# Editing a minibinder against a mycobacterial ANTAR protein

Our target is an ANTAR domain-containing protein from Mycobacterium, possibly just one domain of it.

Here is its sequence: MGSTGGSQPMTANRGPAAISSGSNSGRVLDTARGILIALRRCPAETAFDELHNAAQRHRLPVFEIAWALVHLAVEGSTPCRSFVDAQSAARREWGQLFAHAAA

And here is our starting minibinder, 94 residues long: SMREVIERLAREFEKPELDFDRIDELMDELGEEIEESGIPEEDIRELKSLLYELGSPYYVLKYKSGLSREEVRRHYRRMQELARELLEKAEEVQ

A model of the two together, with the target as the first chain:
């Protein structure tokens, strides 16, 4: 059985990046890994290592870094009140990758 | 309740092998229980902070291979500590 259960709940989620802190935590991590796999063309474990190393550099939980990467990919630099330090960290780590794609 | 979900999560962390699907489900359920608890926002924030800290050792065990026995044990201990802190905080605010 796959891990994709319950995709049908009556929830008004705002997509992958717009979760409350406890809903869809595993999905946030997997989405962030997928973003890095696509951008880096790397194995999944390497993508996780990049997230983990970024979390260590900024002394933030890996979930917050992953959330902030997803937010950056989906919303750009649009400010959000959630995980302000993680948003700043994600912009420093990956901001340039997304900025130059807007030609 | 928050307490019941945290207790189930703590029991999962005592198993010799982690059931990642079940733990992911329980962590999501705990987040929802915290959000819908009706307790003061400061307490919600503190509980969420502990939940996010718990995620760090958990995701290392979930996504990394080749960890030594000592590394695996260290991350298990950290998860178990954080689950106990979550339980203590949840009991304090209820």
């Amino acid at each position: 059985m796959g891990s994709t259960g319950g995709s049908q709940p009556m929830t008004a989620n705002r997509g992958p990046a717009a979760i409350s802190s406890g809903s869809n935590s595993g999905r946030v991590l997997d989405t962030a890994r997928g973003i890095l796999i696509a951008l880096r063309r790397c194995p999944a474990e390497t993508a996780f290592d990049e997230l983990h190393n970024a979390a260590q550099r900024h002394r933030l939980p890996v979930f917050e870094i992953a959330w902030a990467l997803v937010h950056l990919a989906v919303e750009g630099s649009t400010p959000c009140r959630s995980f302000v330090d993680a948003q700043s960290a994600a912009r420093r780590e990956w901001g340039q990758l997304f900025a130059h794609a807007a030609a | 309740s928050m307490r019941e979900v945290i207790e189930r999560l703590a029991r999962e962390f005592e198993k010799p092998e982690l059931d990642f699907d079940r733990i992911d489900e329980l962590m999501d359920e705990l987040g929802e229980e915290i959000e819908e608890s009706g307790i003061p926002e400061e307490d919600i924030r503190e509980l969420k902070s502990l939940l996010y800290e718990l995620g760090s050792p958990y995701y290392v065990l979930k996504y990394k291979s080749g960890l030594s026995r000592e590394e695996v044990r260290r991350h298990y201990r950290r998860m178990q500590e954080l689950a106990r802190e979550l339980l203590e905080k949840a009991e304090e605010v209820q």

The site on the target combines hydrophobic side chains, including L29, F48, V62 and F63, with charged ones, including D30, R33, E45 and D49. A serine-rich stretch from S21 to S25 adds polar groups. The binder meets this surface mainly through its third helix and the loop after it, with some help from its second helix.

Every structure and binding outcome here comes from prediction, and nothing has been measured. We compare each candidate with the best design so far, the incumbent.

## 1. V60G

We begin in the third helix with V60G, which the calculation strongly disfavors. The binder's valine rests against target F48 and H52, and with glycine no reliable complex emerges. Glycine removes that packing and also tends to loosen helices, so either effect could be responsible.

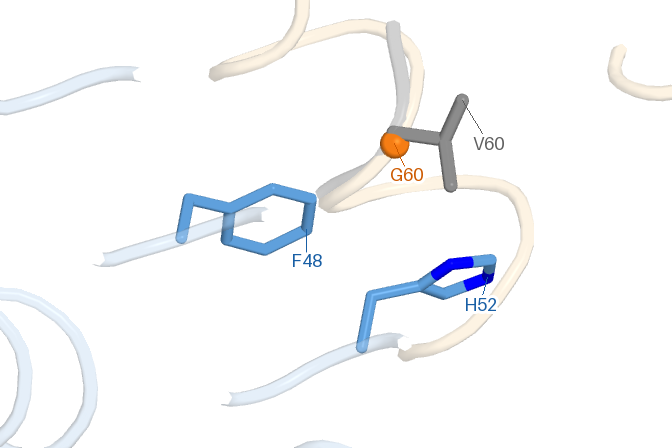
V60G beside target F48 and H52, with the old side chain gray, the new residue orange and target residues blue. In every panel, a dashed line is a polar contact in that particular model; some don't hold up in repeat predictions, and the text doesn't count them.

## 2. S56N

S56N, a turn earlier, is predicted to strengthen binding. Serine and asparagine both hydrogen-bond to the backbone of target V62, so the contacts alone do not explain the gain, though the longer amide may reach more comfortably. This candidate becomes the incumbent.

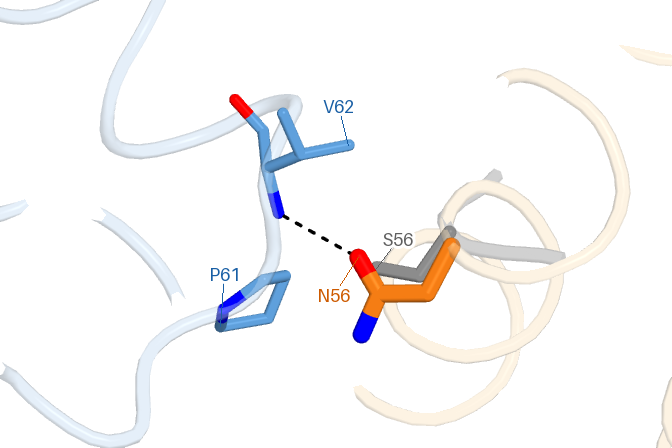
S56N with target P61 and V62.

## 3. Y59E

Y59E scores far below the incumbent. This third-helix tyrosine lies against target L29, F48 and V62, and with glutamate the binder has no dependable placement. A hydrophobic patch is probably a costly place to bury a charge.

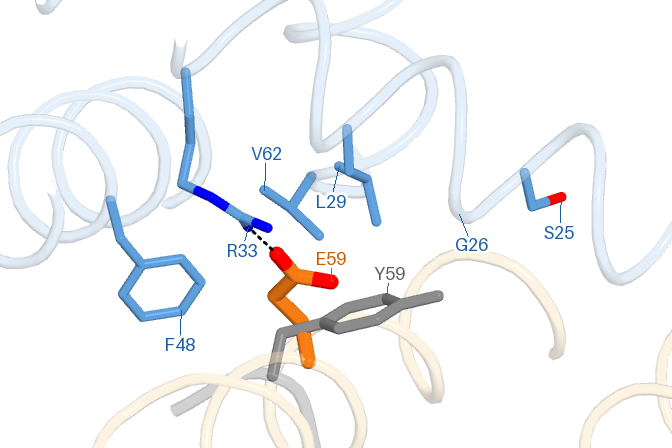
Y59E among target residues including L29, R33, F48 and V62.

## 4. D28E

In the second helix, D28E scores level with the incumbent. Aspartate touches target N24 and hydrogen-bonds to the backbone and side chain of target S25, whereas the longer glutamate simply leans on that serine. Those bonds appear dispensable, but without a gain, we keep aspartate.

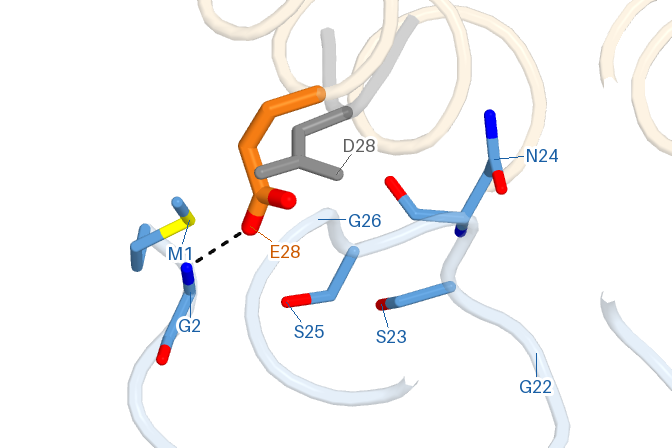
D28E alongside the target stretch from G22 to G26.

## 5. Y59K

Y59K is predicted to weaken binding greatly. The ring that covers target L29, F48 and V62 is gone, and the complex becomes uncertain. Since both charges fare badly, the patch seems to need an uncharged surface.

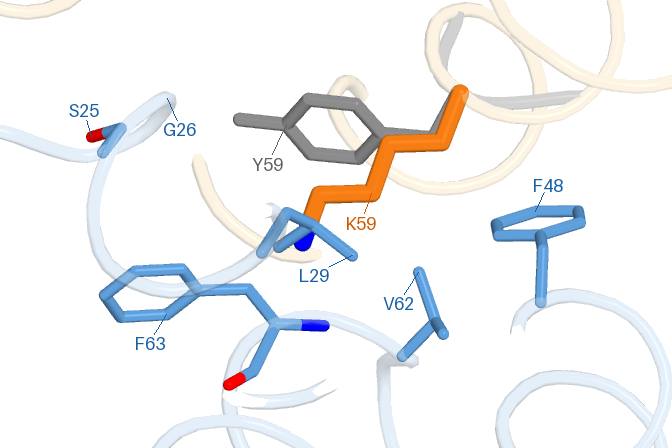
Y59K laid onto the earlier design's pose, near target L29, F48, V62 and F63.

## 6. K48S

The calculation is indifferent to K48S, in the third helix. The binder's lysine hydrogen-bonds to target S21, while serine makes no lasting contact and the binder shifts. That bond apparently contributes little, and the incumbent stays.

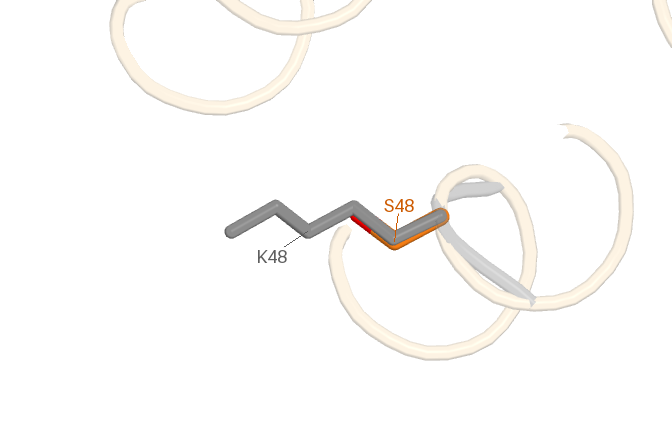
K48S with the old binder laid onto the new pose and no target residue close enough to draw.

## 7. K48A

K48A is predicted to be harmless, though no improvement. Alanine also gives up the bond to target S21, supporting the idea that this link between a flexible lysine and a loop is worth little. We retain lysine.

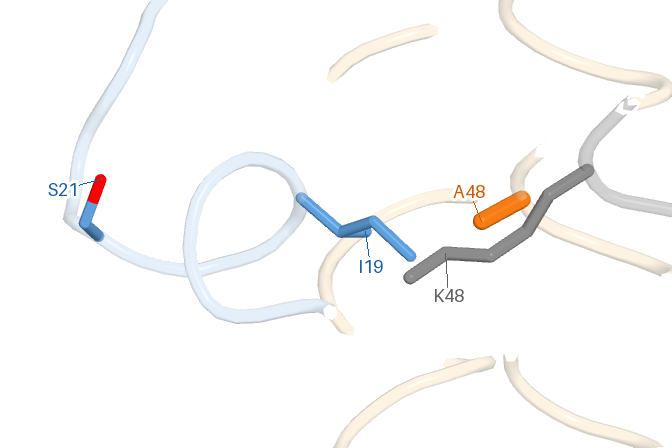
K48A with target I19 and S21.

## 8. G55L

G55L, also in the third helix, leaves predicted binding about unchanged. Glycine only grazes target V62, while leucine reaches target S25 and F63. Binder Y59 gains contact with target F63 and a hydrogen bond to the target's S25 backbone, but binder D28 loses its bond to that serine's side chain. Gains and losses may cancel, and we leave the edit behind.

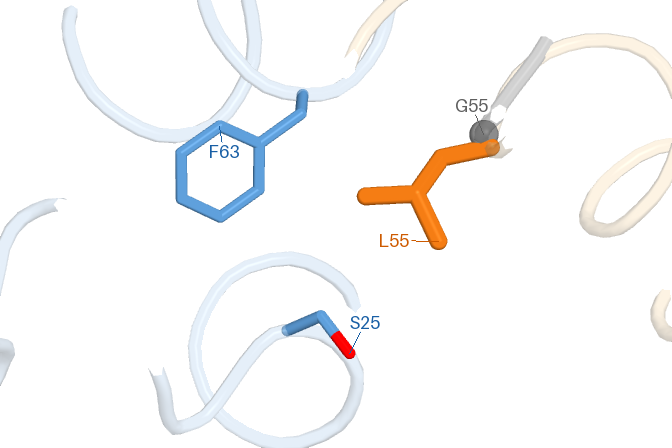
G55L next to target S25 and F63.

## 9. E53W

E53W is favored by the calculation. From the third helix, glutamate scarcely reaches target P61, but tryptophan spreads across the target's loop at R59, L60 and P61. The binder shifts, and its N56 now also nestles against target V62. The broad ring plausibly helps by covering surface that glutamate leaves unused. Our incumbent now carries S56N and E53W.

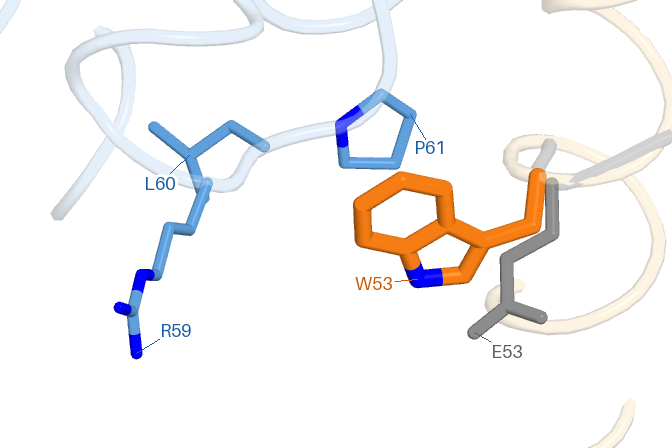
E53W beside target R59, L60 and P61.

## 10. Y63D

Y63D, at the end of the third helix, is predicted to be very harmful. Tyrosine lies against target L29, R33 and F48 and hydrogen-bonds to target D30. With aspartate, no convincing complex is found. Losing the ring and bringing a negative charge toward target D30 could both contribute.

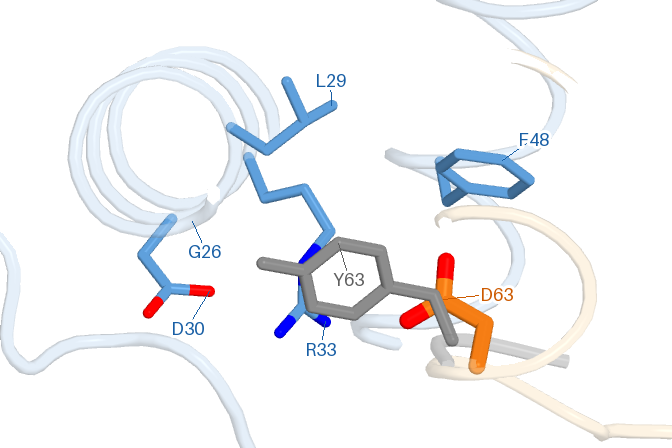
Y63D laid onto the earlier design's pose, near target L29, D30, R33 and F48.

## 11. G31P, E35K and Y59R

Together, G31P, E35K and Y59R score far below the incumbent. The binder can no longer be placed reliably. Its G31 and E35, in the second helix, have no persistent target contacts, whereas its Y59 covers target L29, F48 and V62 and bonds to the target's N24 backbone. Another charge replacing that ring is a likely culprit, but proline can disrupt a helix, and we cannot separate the effects.

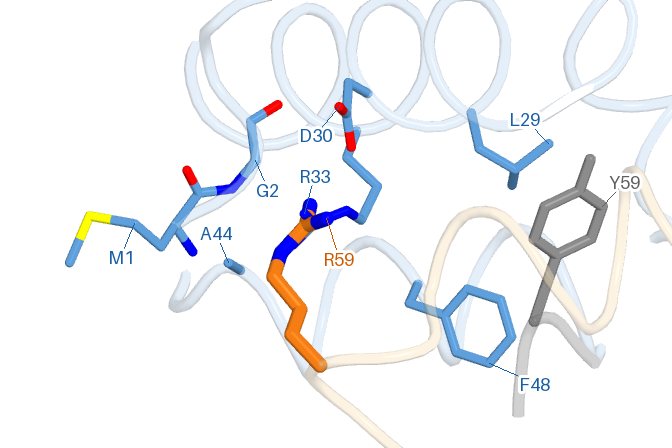
Y59R laid onto the earlier design's pose, with target residues including L29, D30, R33 and F48.

## 12. E32M

E32M is neither favored nor disfavored. This second-helix glutamate brushes target G22, and methionine brushes target S23 as the binder shifts. There seems to be little within reach for a hydrophobic side chain to cover, and the incumbent stands.

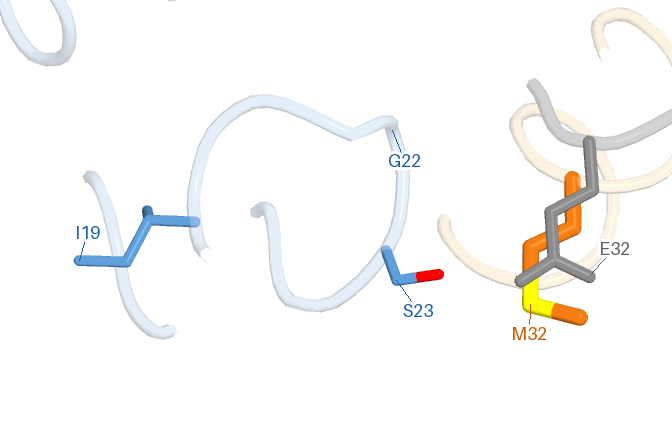
E32M near target I19, G22 and S23.

## 13. D28N, K48N and Y63H

The candidate with D28N, K48N and Y63H scores about even with the incumbent. Binder N28 gives up aspartate's hydrogen bonds to target N24 and S25, and binder position 48 has no stable contact before or after. Histidine stays against target R33 and F48 but loses target L29 and D30. The binder also moves, and its Y59 leaves target V62.

Compare this with Y63D: keeping a ring may matter more than keeping the hydrogen bond, although the accompanying edits limit that inference. None is carried forward.

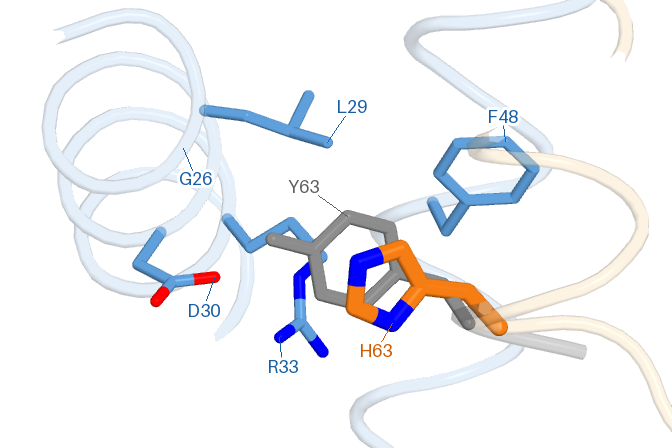
Y63H with target G26, L29, D30, R33 and F48.

## 14. E32R

E32R makes no appreciable difference to predicted binding. The faint contact with target G22 disappears, the binder shifts, and arginine finds no regular partner. Negative, neutral and positive side chains perform alike here, as we might expect at the edge of an interface. Glutamate stays.

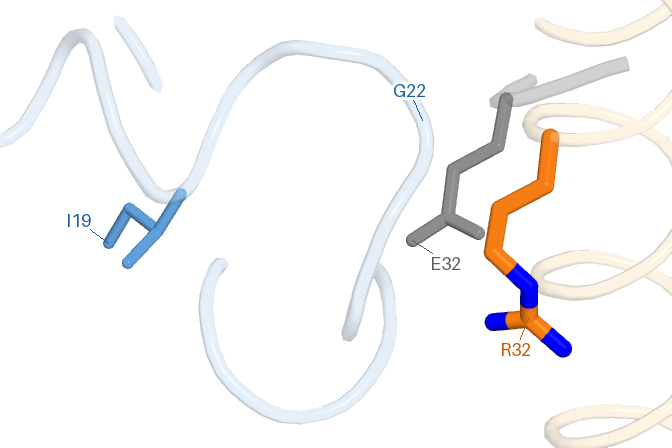
E32R near target I19 and G22.

## 15. E36M

Farther along the second helix, E36M is predicted to be neutral. Although the pose changes, neither side chain holds a contact with the target, which probably explains the tie. We keep the incumbent.

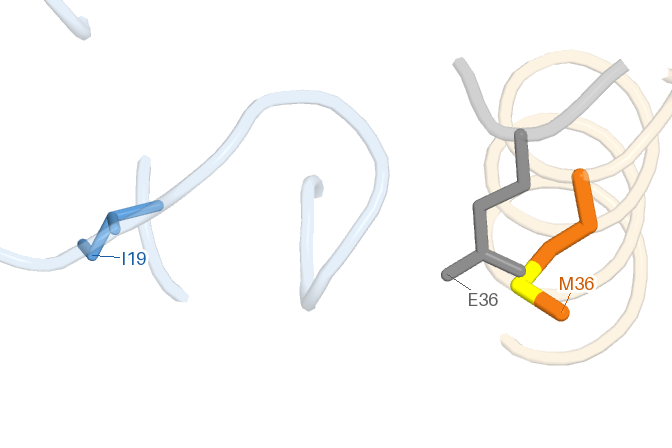
E36M with target I19.

## 16. D24E, G55M and Y59F

The combination of D24E, G55M and Y59F is predicted to be helpful. Binder position 24, in the second helix, only skims target S25 and G26 either way. Methionine replaces glycine's glancing contact with target V62 by settling against target S25 and F63. Phenylalanine keeps target L29 and F48 and adds S25 and G26, while losing target V62 and the bond to the target's N24 backbone. The binder shifts, and its D28 gains contact with target S23.

These neighboring nonpolar side chains may fit the patch better together. But leucine at binder position 55 reaches the same target residues without a gain, and no edit here is isolated. All three enter the incumbent.

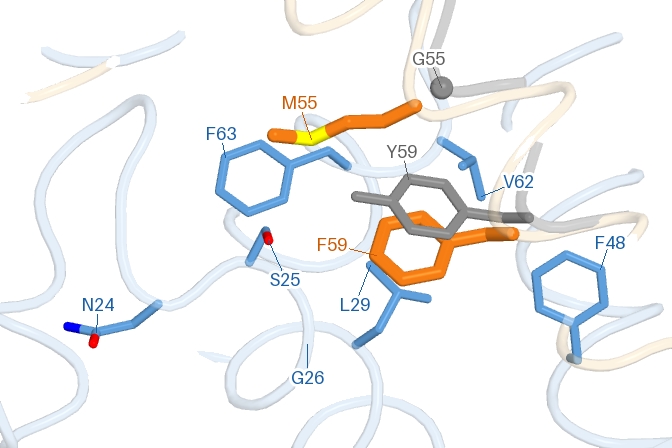
Y59F and G55M among target residues including S25, G26, L29, F48 and F63.

## 17. D28T, N56M and F59L

D28T, N56M and F59L together are heavily disfavored by the calculation. In the incumbent, D28 bonds to the target backbone at N24 and S25, binder N56 bonds to it at V62, and binder F59 covers target S25, G26, L29 and F48. The candidate has no trustworthy bound arrangement. Methionine cannot replace the amide's hydrogen bond, leucine lacks the flat ring, and threonine is less suited to a helix. Any of these could contribute.

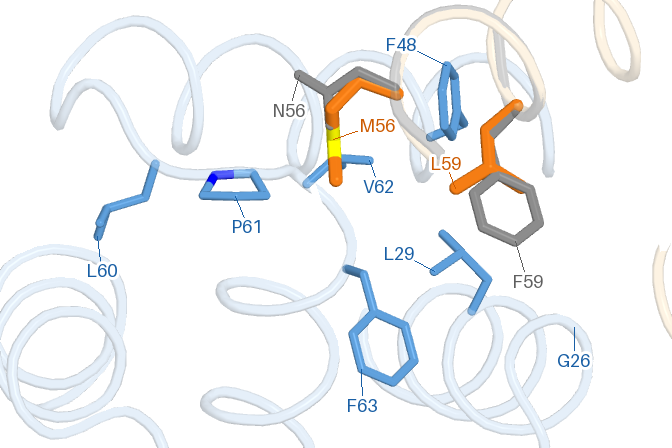
F59L and N56M laid onto the earlier design's pose, near target L29, F48, P61 and V62.

## 18. D28N

D28N alone scores on a par with the incumbent. Asparagine keeps the backbone bond to target S25 but loses the contacts with target S23 and N24. The negative charge seems unnecessary, yet removing it gains nothing, so aspartate remains.

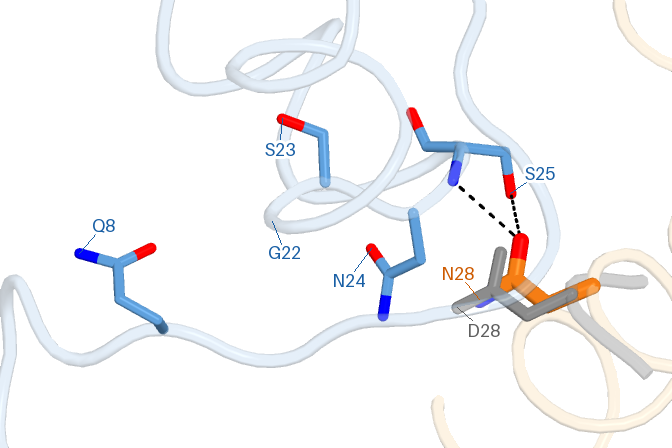
D28N alongside target G22, S23, N24 and S25.

## The final design and what the target wants

The best design is candidate 16, which carries D24E, E53W, G55M, S56N and Y59F. It scores far above the start, and its interface is predicted with confidence.

Here is its sequence: SMREVIERLAREFEKPELDFDRIEELMDELGEEIEESGIPEEDIRELKSLLYWLMNPYFVLKYKSGLSREEVRRHYRRMQELARELLEKAEEVQ

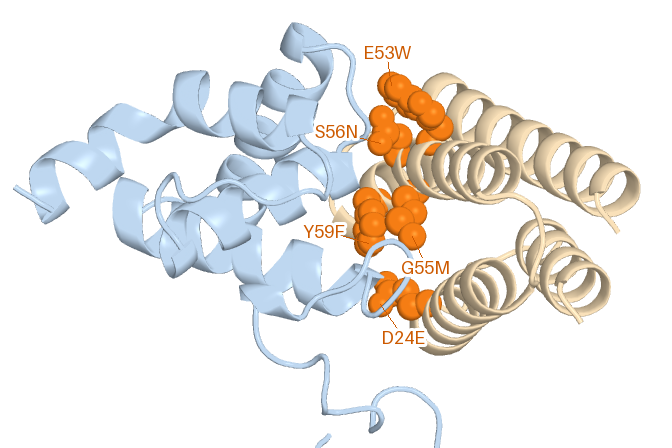
The final complex, with the target pale blue, the binder pale orange and side chains that differ from the start as orange spheres.

So what does this target want? The predictions favor a helix that lays uncharged rings over target L29 and F48. That means phenylalanine or tyrosine at binder position 59 and tyrosine at 63, where histidine is tolerated in one combination. Beside them, binder V60 supplies nonpolar contact with target F48 and H52.

They also favor tryptophan at binder position 53, against the target's R59 to P61 loop, and asparagine at binder position 56, bonded to the target's V62 backbone. Binder M55 adds packing, though its own contribution is unresolved. Binder Y52 lies against target P61, F63, E64 and F83, binder K64 forms a salt bridge with target D49, and binder S65 hydrogen-bonds to target E45, but no edit tests these positions.

There is more freedom at binder positions 32, 36 and 48, and position 28 accepts aspartate, glutamate or asparagine. For predicted binding, the things to avoid in the binder are a charge at 59, aspartate at 63, glycine at 60, and the combination of D28T, N56M and F59L.